Changing a nanobody against a C-type lysozyme inhibitor domain-containing protein

The target, a C-type lysozyme inhibitor domain-containing protein from Bacteroidota: MRHTYLFVLLTFVATSISTSCIKEKETQPMSCVLETANAVFTEASIEVTYTLEVSGDYQVASFYYYDETGKVIIENPTGPSSITVALTNQKLLKAGAEGSVKTGAMKVSYTAQTNTNLYTGSDQCVQTTQ

The starting nanobody, numbered sequentially along the chain: QVQLVESGGGLVQAGGSLRLSCAASGITSSILSMAWYRQDPGKQRALVARIAIGGITIYDDSVKGRFTISRDNAKNTVHLQMNSLKPEDTAVYYCNAWDSATAKYYWGQGTQVTVSS

Computed backbone of the complex, before any changes:
Amino acid sequence: MRHTYLFVLLTFVATSISTSCIKEKETQPMSCVLETANAVFTEASIEVTYTLEVSGDYQVASFYYYDETGKVIIENPTGPSSITVALTNQKLLKAGAEGSVKTGAMKVSYTAQTNTNLYTGSDQCVQTTQ
Amino acid sequence: QVQLVESGGGLVQAGGSLRLSCAASGITSSILSMAWYRQDPGKQRALVARIAIGGITIYDDSVKGRFTISRDNAKNTVHLQMNSLKPEDTAVYYCNAWDSATAKYYWGQGTQVTVSS
């Protein structure tokens, strides 16, 4: 135990004061590996928008999505991003991201709206302050 | 095929408003999204706002809260209400439509928006 900070309890009798200038806690970056679930669509073609949203203290190592050619990877994006593509013939509908947040958020999502269907998916990683 | 015609561009003072309109004609029953793009000299067209047939909208961050995209499905028309205009909004604005039957994007001829300080 170290420093136990607990007994400090006492002087503070202070106890509590414990108050003290403590090195109690330090928010550590949380690793984020985001991936929307695989999805299928029934239309011959759809238009999908893939979105990377970020806020606070974050670092994105990669953002990816699938288009007609397959997986497209954006390395080290500097902020939020929105990409609209057309997909045909049951191509894969998926996006993801890797990175970390300290006090902040990363979210990936997609939306495709047709006459008869709405396709959505998302995944996110959030860490709030203490 | 789809043809798009823009209107409503022009010169306006900073802080003012403009409303752009785009009418789609031809075979329009399979148009699933319409959008406004802008083009600065020497650059690729960049998305300003998009609206899907069911009403879901996407905006570029720089225009959120100031611009509103809307669509009249019965008239096959899309509008861009541009409020609180800034000189940096000056650009050629293009109407865009995605047709699911052809899997192609169609473009209008563009309309100039100029915001003076």

All structures and effects on binding here come from computation, not experiment.

The first mutant combines L32Q in CDR1 with A52Y in CDR2. The binder's Leu32 rests against target Thr114, and its Ala52 against target Gln113. The pair ranks better and becomes the baseline. Gln32 hydrogen-bonds to target Asn115, while Tyr52 lies across the target's Thr111, Ala112 and Gln113 and hydrogen-bonds to Thr49 and the Thr111 backbone. Binder Lys64 also gains a salt bridge to target Glu53. Broader coverage and added polar contacts probably help, though neither change can be credited separately.

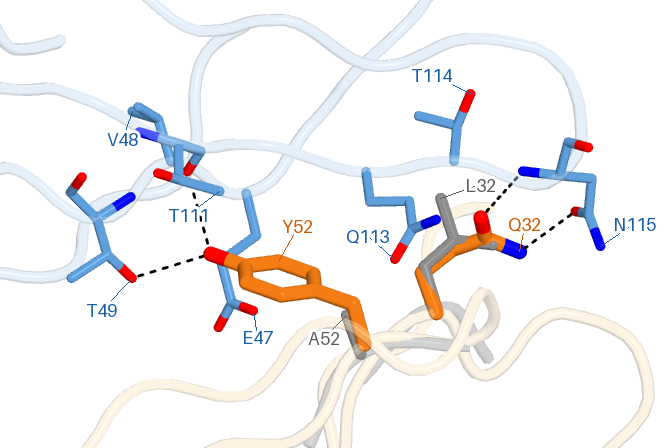
L32Q and A52Y near target Thr49, Thr111, Gln113 and Asn115, with old side chains gray, new ones orange and target residues blue. In every panel, a dashed line is a polar contact in that particular model; the text follows the consensus of the predictions, so the two can differ.

Y105R replaces a CDR3 tyrosine that touches and hydrogen-bonds to target Glu47. It is predicted to stabilize the complex and is kept. Arg105 forms a salt bridge with the same glutamate, which likely favors a positive partner over a neutral one.

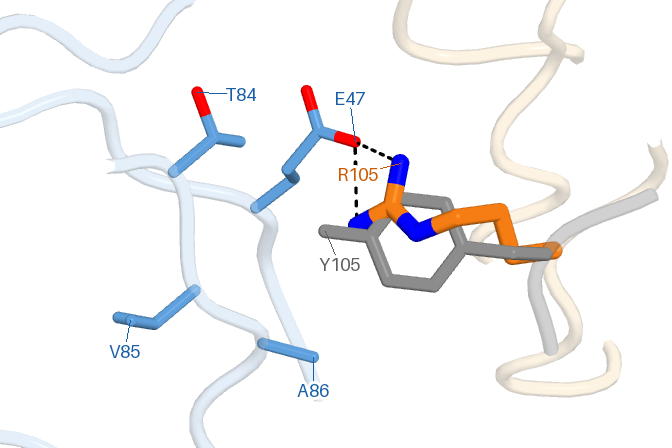
Y105R beside target Glu47, Thr84 and Ala86.

Next come Q32R, S33F and G54E. In the baseline, Gln32 hydrogen-bonds to the target backbone at Glu47 and Gln113, Ser33 to Glu47, and the Gly54 backbone to Gln113. This mutant ranks far worse. The nanobody docks differently, with Arg32 at target Pro29, Phe33 at Ala61 and Glu54 at Ser31. The larger side chains may not fit the original site together.

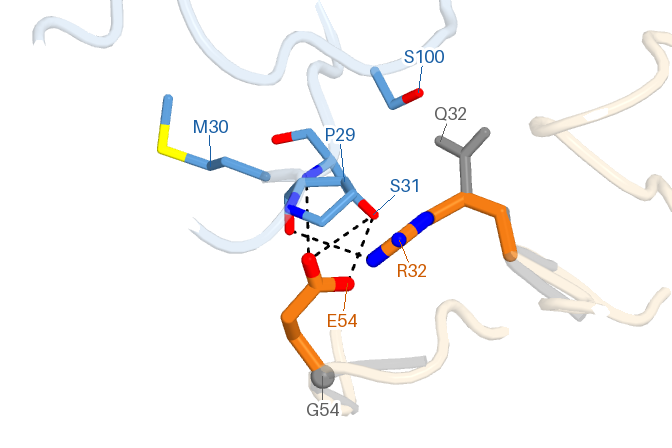
Q32R and G54E near target Pro29 and Ser31, with the old binder laid onto the new pose.

Q32T alone alters the glutamine that bonds to the target backbone and leans on Glu47 and Thr114. The result is inferior by the score. Thr32 only grazes target Gln113 and Asn115, so it is probably too short to take over those bonds.

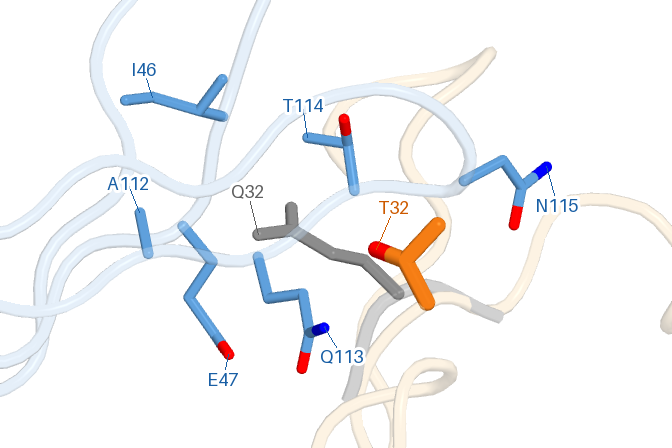
Q32T near target Glu47, Gln113, Thr114 and Asn115.

Y52H and G54S change two CDR2 residues: the tyrosine bonded to target Thr49 and Thr111, and the glycine whose backbone bonds to Gln113. Together they rank far worse, and no reliable docking emerges. The smaller, more polar histidine may cover the target strand poorly, but the serine could also contribute.

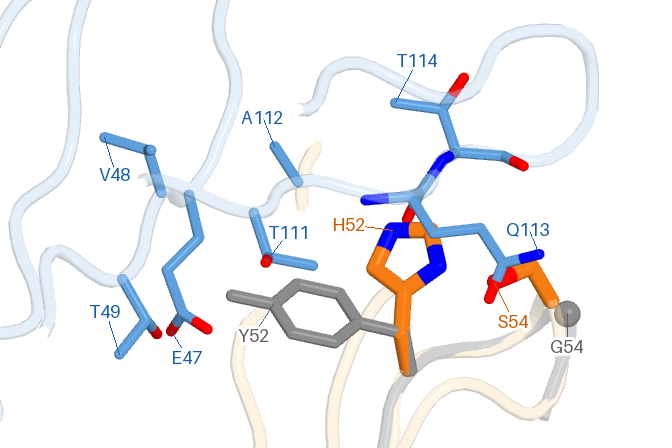
Y52H and G54S near target Thr49, Thr111 and Gln113, with the mutant laid onto the earlier design's pose.

Q32L and Y52A restore the starting residues, joined by G54L. The three outgoing residues all contact target Gln113, and Tyr52 also holds Thr49 and Thr111. The mutant is far inferior by the score, with no dependable placement on the target. Undoing the first mutant's gains is a plausible cause, and the effect of Leu54 cannot be separated out.

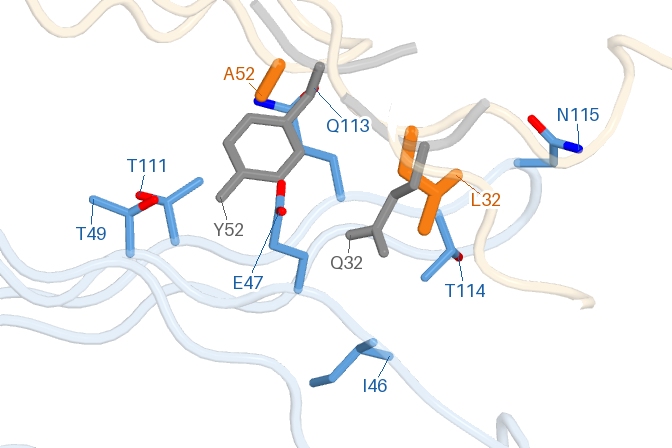
Y52A and Q32L near target Glu47, Thr49, Thr111 and Gln113.

I53L and I56T swap out two CDR2 isoleucines. Ile53 sits against target Thr114 and Asn115, and Ile56 against Gln113 and Leu118. The pair ranks worse. Leu53 hardly reaches Asn115, and Thr56 adds a hydrogen bond to Gln113 but leaves Leu118. Binder residues 54 and 55 lose their backbone bonds to Gln113, suggesting that the loop sits less snugly.

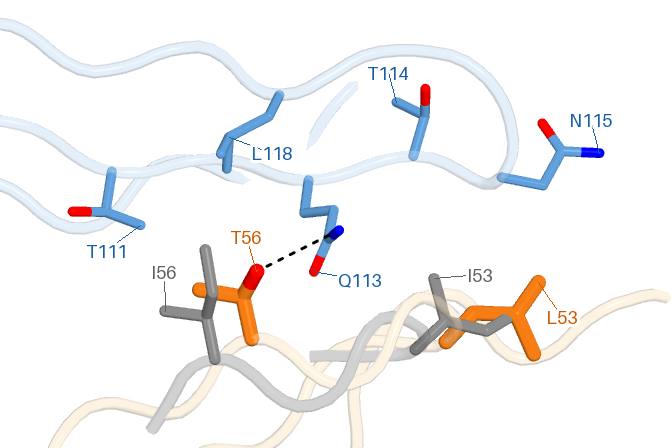
I56T and I53L near target Gln113, Thr114, Asn115 and Leu118.

I56Y puts a ring in place of the isoleucine touching target Gln113 and Leu118. The ranking is essentially unchanged, and the baseline stays. Tyr56 keeps those contacts and the backbone bond to Gln113, and also reaches target Thr111 and Thr120. There seems to be room here, but little reward for filling it.

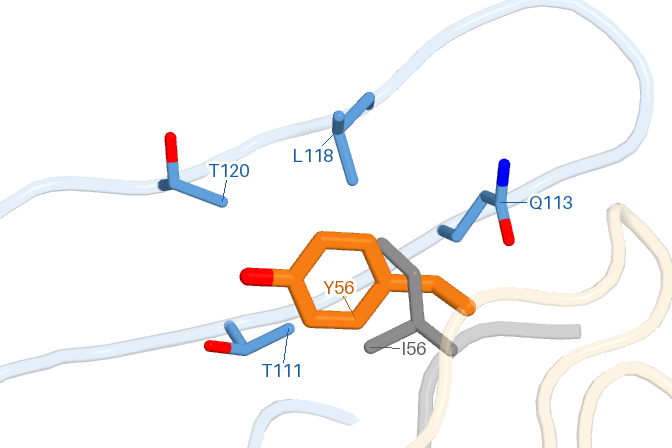
I56Y beside target Thr111, Gln113, Leu118 and Thr120.

S33N enlarges the CDR1 serine that hydrogen-bonds to target Glu47. It is predicted to destabilize the complex severely. Asn33 still bonds to Glu47, while binder Arg50 loses its packing there and gains a bond to target Thr84. Crowding is possible, but the contacts do not explain so large a drop.

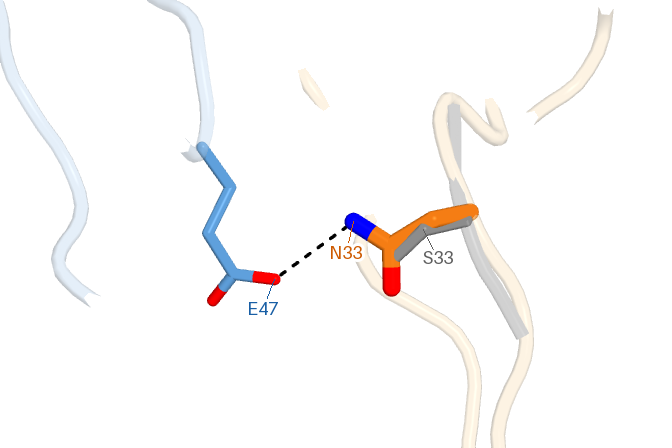
S33N beside target Glu47.

G54L comes with I56V. Both old residues bond to target Gln113 through their backbones, and Ile56 also touches Leu118. This mutant is superior by the score and becomes the baseline. Both backbone bonds survive, Leu54 adds packing against target Gln113 and Asn115, and Val56 gives up Leu118. Binder Arg50 gains hydrogen bonds to target Thr49 and Thr84. The added surface at position 54 may help, though the pair is not separated.

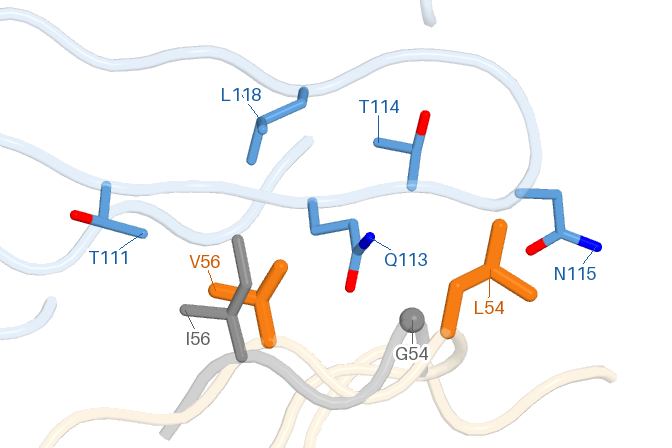
I56V and G54L near target Gln113, Asn115 and Leu118.

Y52F, L54M and G55Y follow. Tyr52 hydrogen-bonds to target Thr49 and Thr111, Leu54 lies against Gln113 and Asn115, and the Gly55 backbone bonds to Gln113. The trio ranks better, and all three are carried forward. Phe52 covers target Thr111, Ala112 and Gln113 without hydrogen bonds, so the ring apparently matters more than the hydroxyl. Met54 and Tyr55 repeat their predecessors' contacts, leaving the source of the gain unclear.

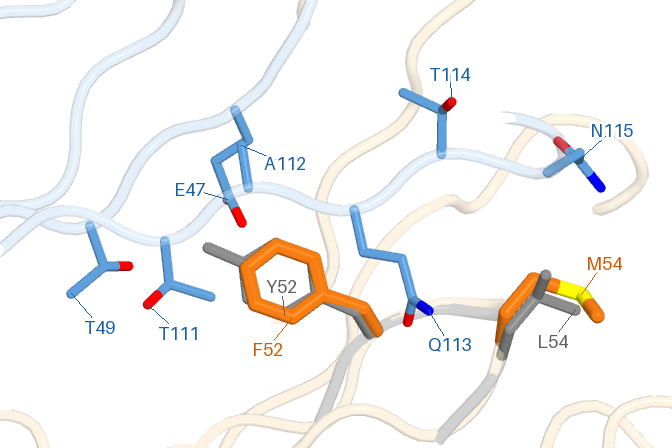
Y52F and L54M near target Thr111, Ala112, Gln113 and Asn115.

R50Y replaces the CDR2 arginine that forms a salt bridge with target Glu47 and hydrogen-bonds to Thr49 and Thr84. The ranking is far worse. Tyr50 still bonds to Glu47 and touches Thr84, but the charge pairing and both threonine bonds are gone. A neutral ring seems a poor substitute for arginine's charge and multiple donors.

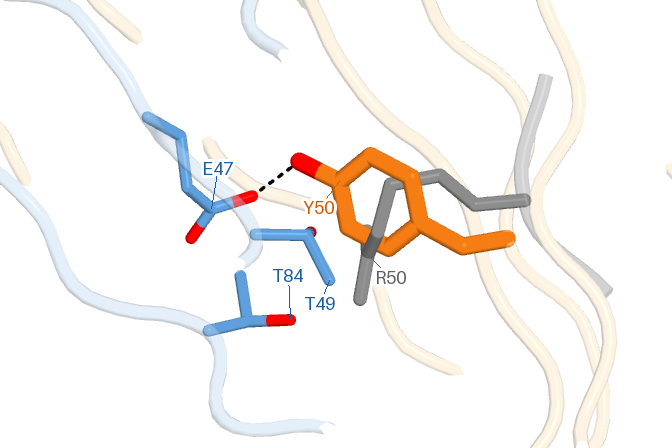
R50Y beside target Glu47, Thr49 and Thr84.

I53L now appears alone, at the isoleucine resting on target Thr114 and Asn115. It proves far inferior by the score. Leu53 keeps only Asn115, and binder residues 54 and 55 again lose their backbone bonds to target Gln113. Isoleucine's branch near the backbone probably helps shape the loop for those bonds.

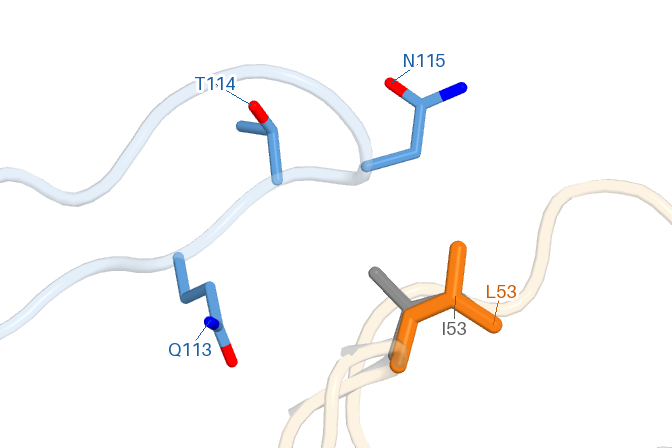
I53L beside target Gln113, Thr114 and Asn115.

F52I exchanges the ring covering target Thr111, Ala112 and Gln113 for a branched side chain. It ranks far worse, and the model finds no trustworthy pose. Hydrophobicity alone appears insufficient, and this stretch of strand likely favors a broad, flat partner.

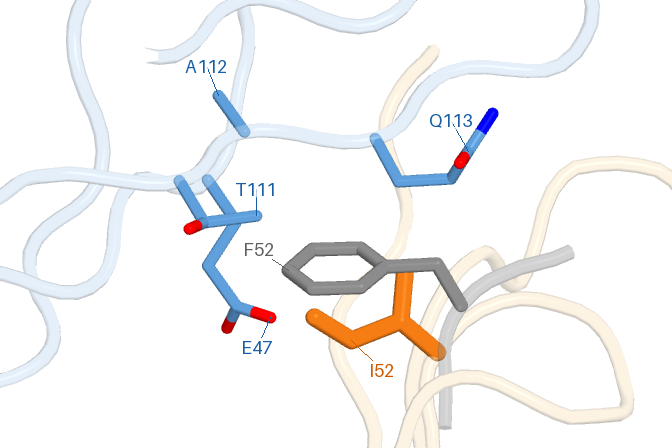
F52I near target Thr111, Ala112 and Gln113.

R50A and V56H change the arginine paired with target Glu47 and the valine touching Gln113 and Leu118. Predicted destabilization is severe. The nanobody shifts elsewhere, with Ala50 just brushing target Ser31 and His56 meeting Ser62 and Glu75. Losing the arginine is the likelier cause, given R50Y, though histidine may contribute.

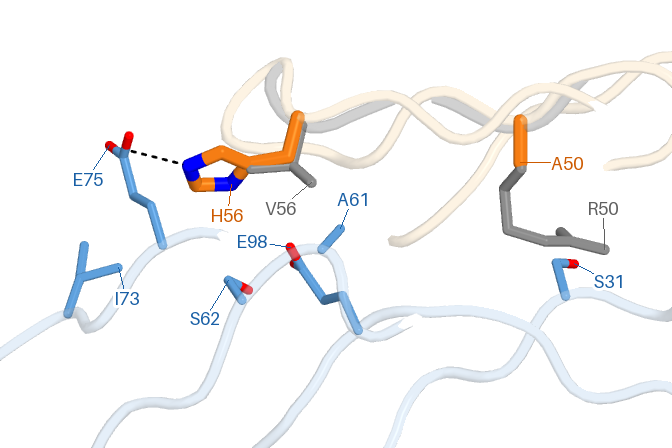
V56H and R50A near target Ser31, Ser62 and Glu75, with the old binder laid onto the new pose.

The best design carries L32Q, A52F, G54M, G55Y, I56V and Y105R. It ranks far better than the start, and its interface is predicted with confidence: QVQLVESGGGLVQAGGSLRLSCAASGITSSIQSMAWYRQDPGKQRALVARIFIMYVTIYDDSVKGRFTISRDNAKNTVHLQMNSLKPEDTAVYYCNAWDSATAKRYWGQGTQVTVSS

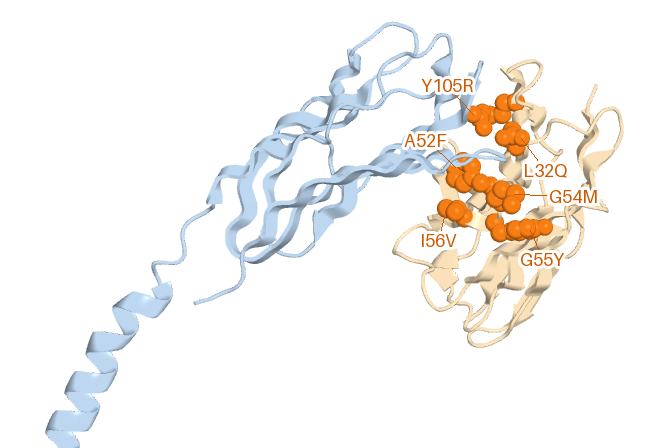
The final complex, with the target pale blue, the binder pale orange and side chains that differ from the start as orange spheres.

The predictions favor a binder that surrounds target Glu47 with positive charge from Arg50 and Arg105, plus a small hydrogen-bonding Ser33. Along the target's Thr111 to Asn115, they favor phenylalanine or tyrosine at binder position 52, isoleucine at 53, and backbone bonds from positions 54 to 56 to Gln113. Position 32 does best with glutamine's polar reach, 54 accepts leucine or methionine, and 56 tolerates several sizes. Binder Trp98 rests on target Ser45 to Glu47 and Ala86, but is never varied. The changes to avoid are removing the charge at 50, enlarging 33, shortening 32 to threonine, losing the six-membered ring at 52, and even the conservative switch to leucine at 53.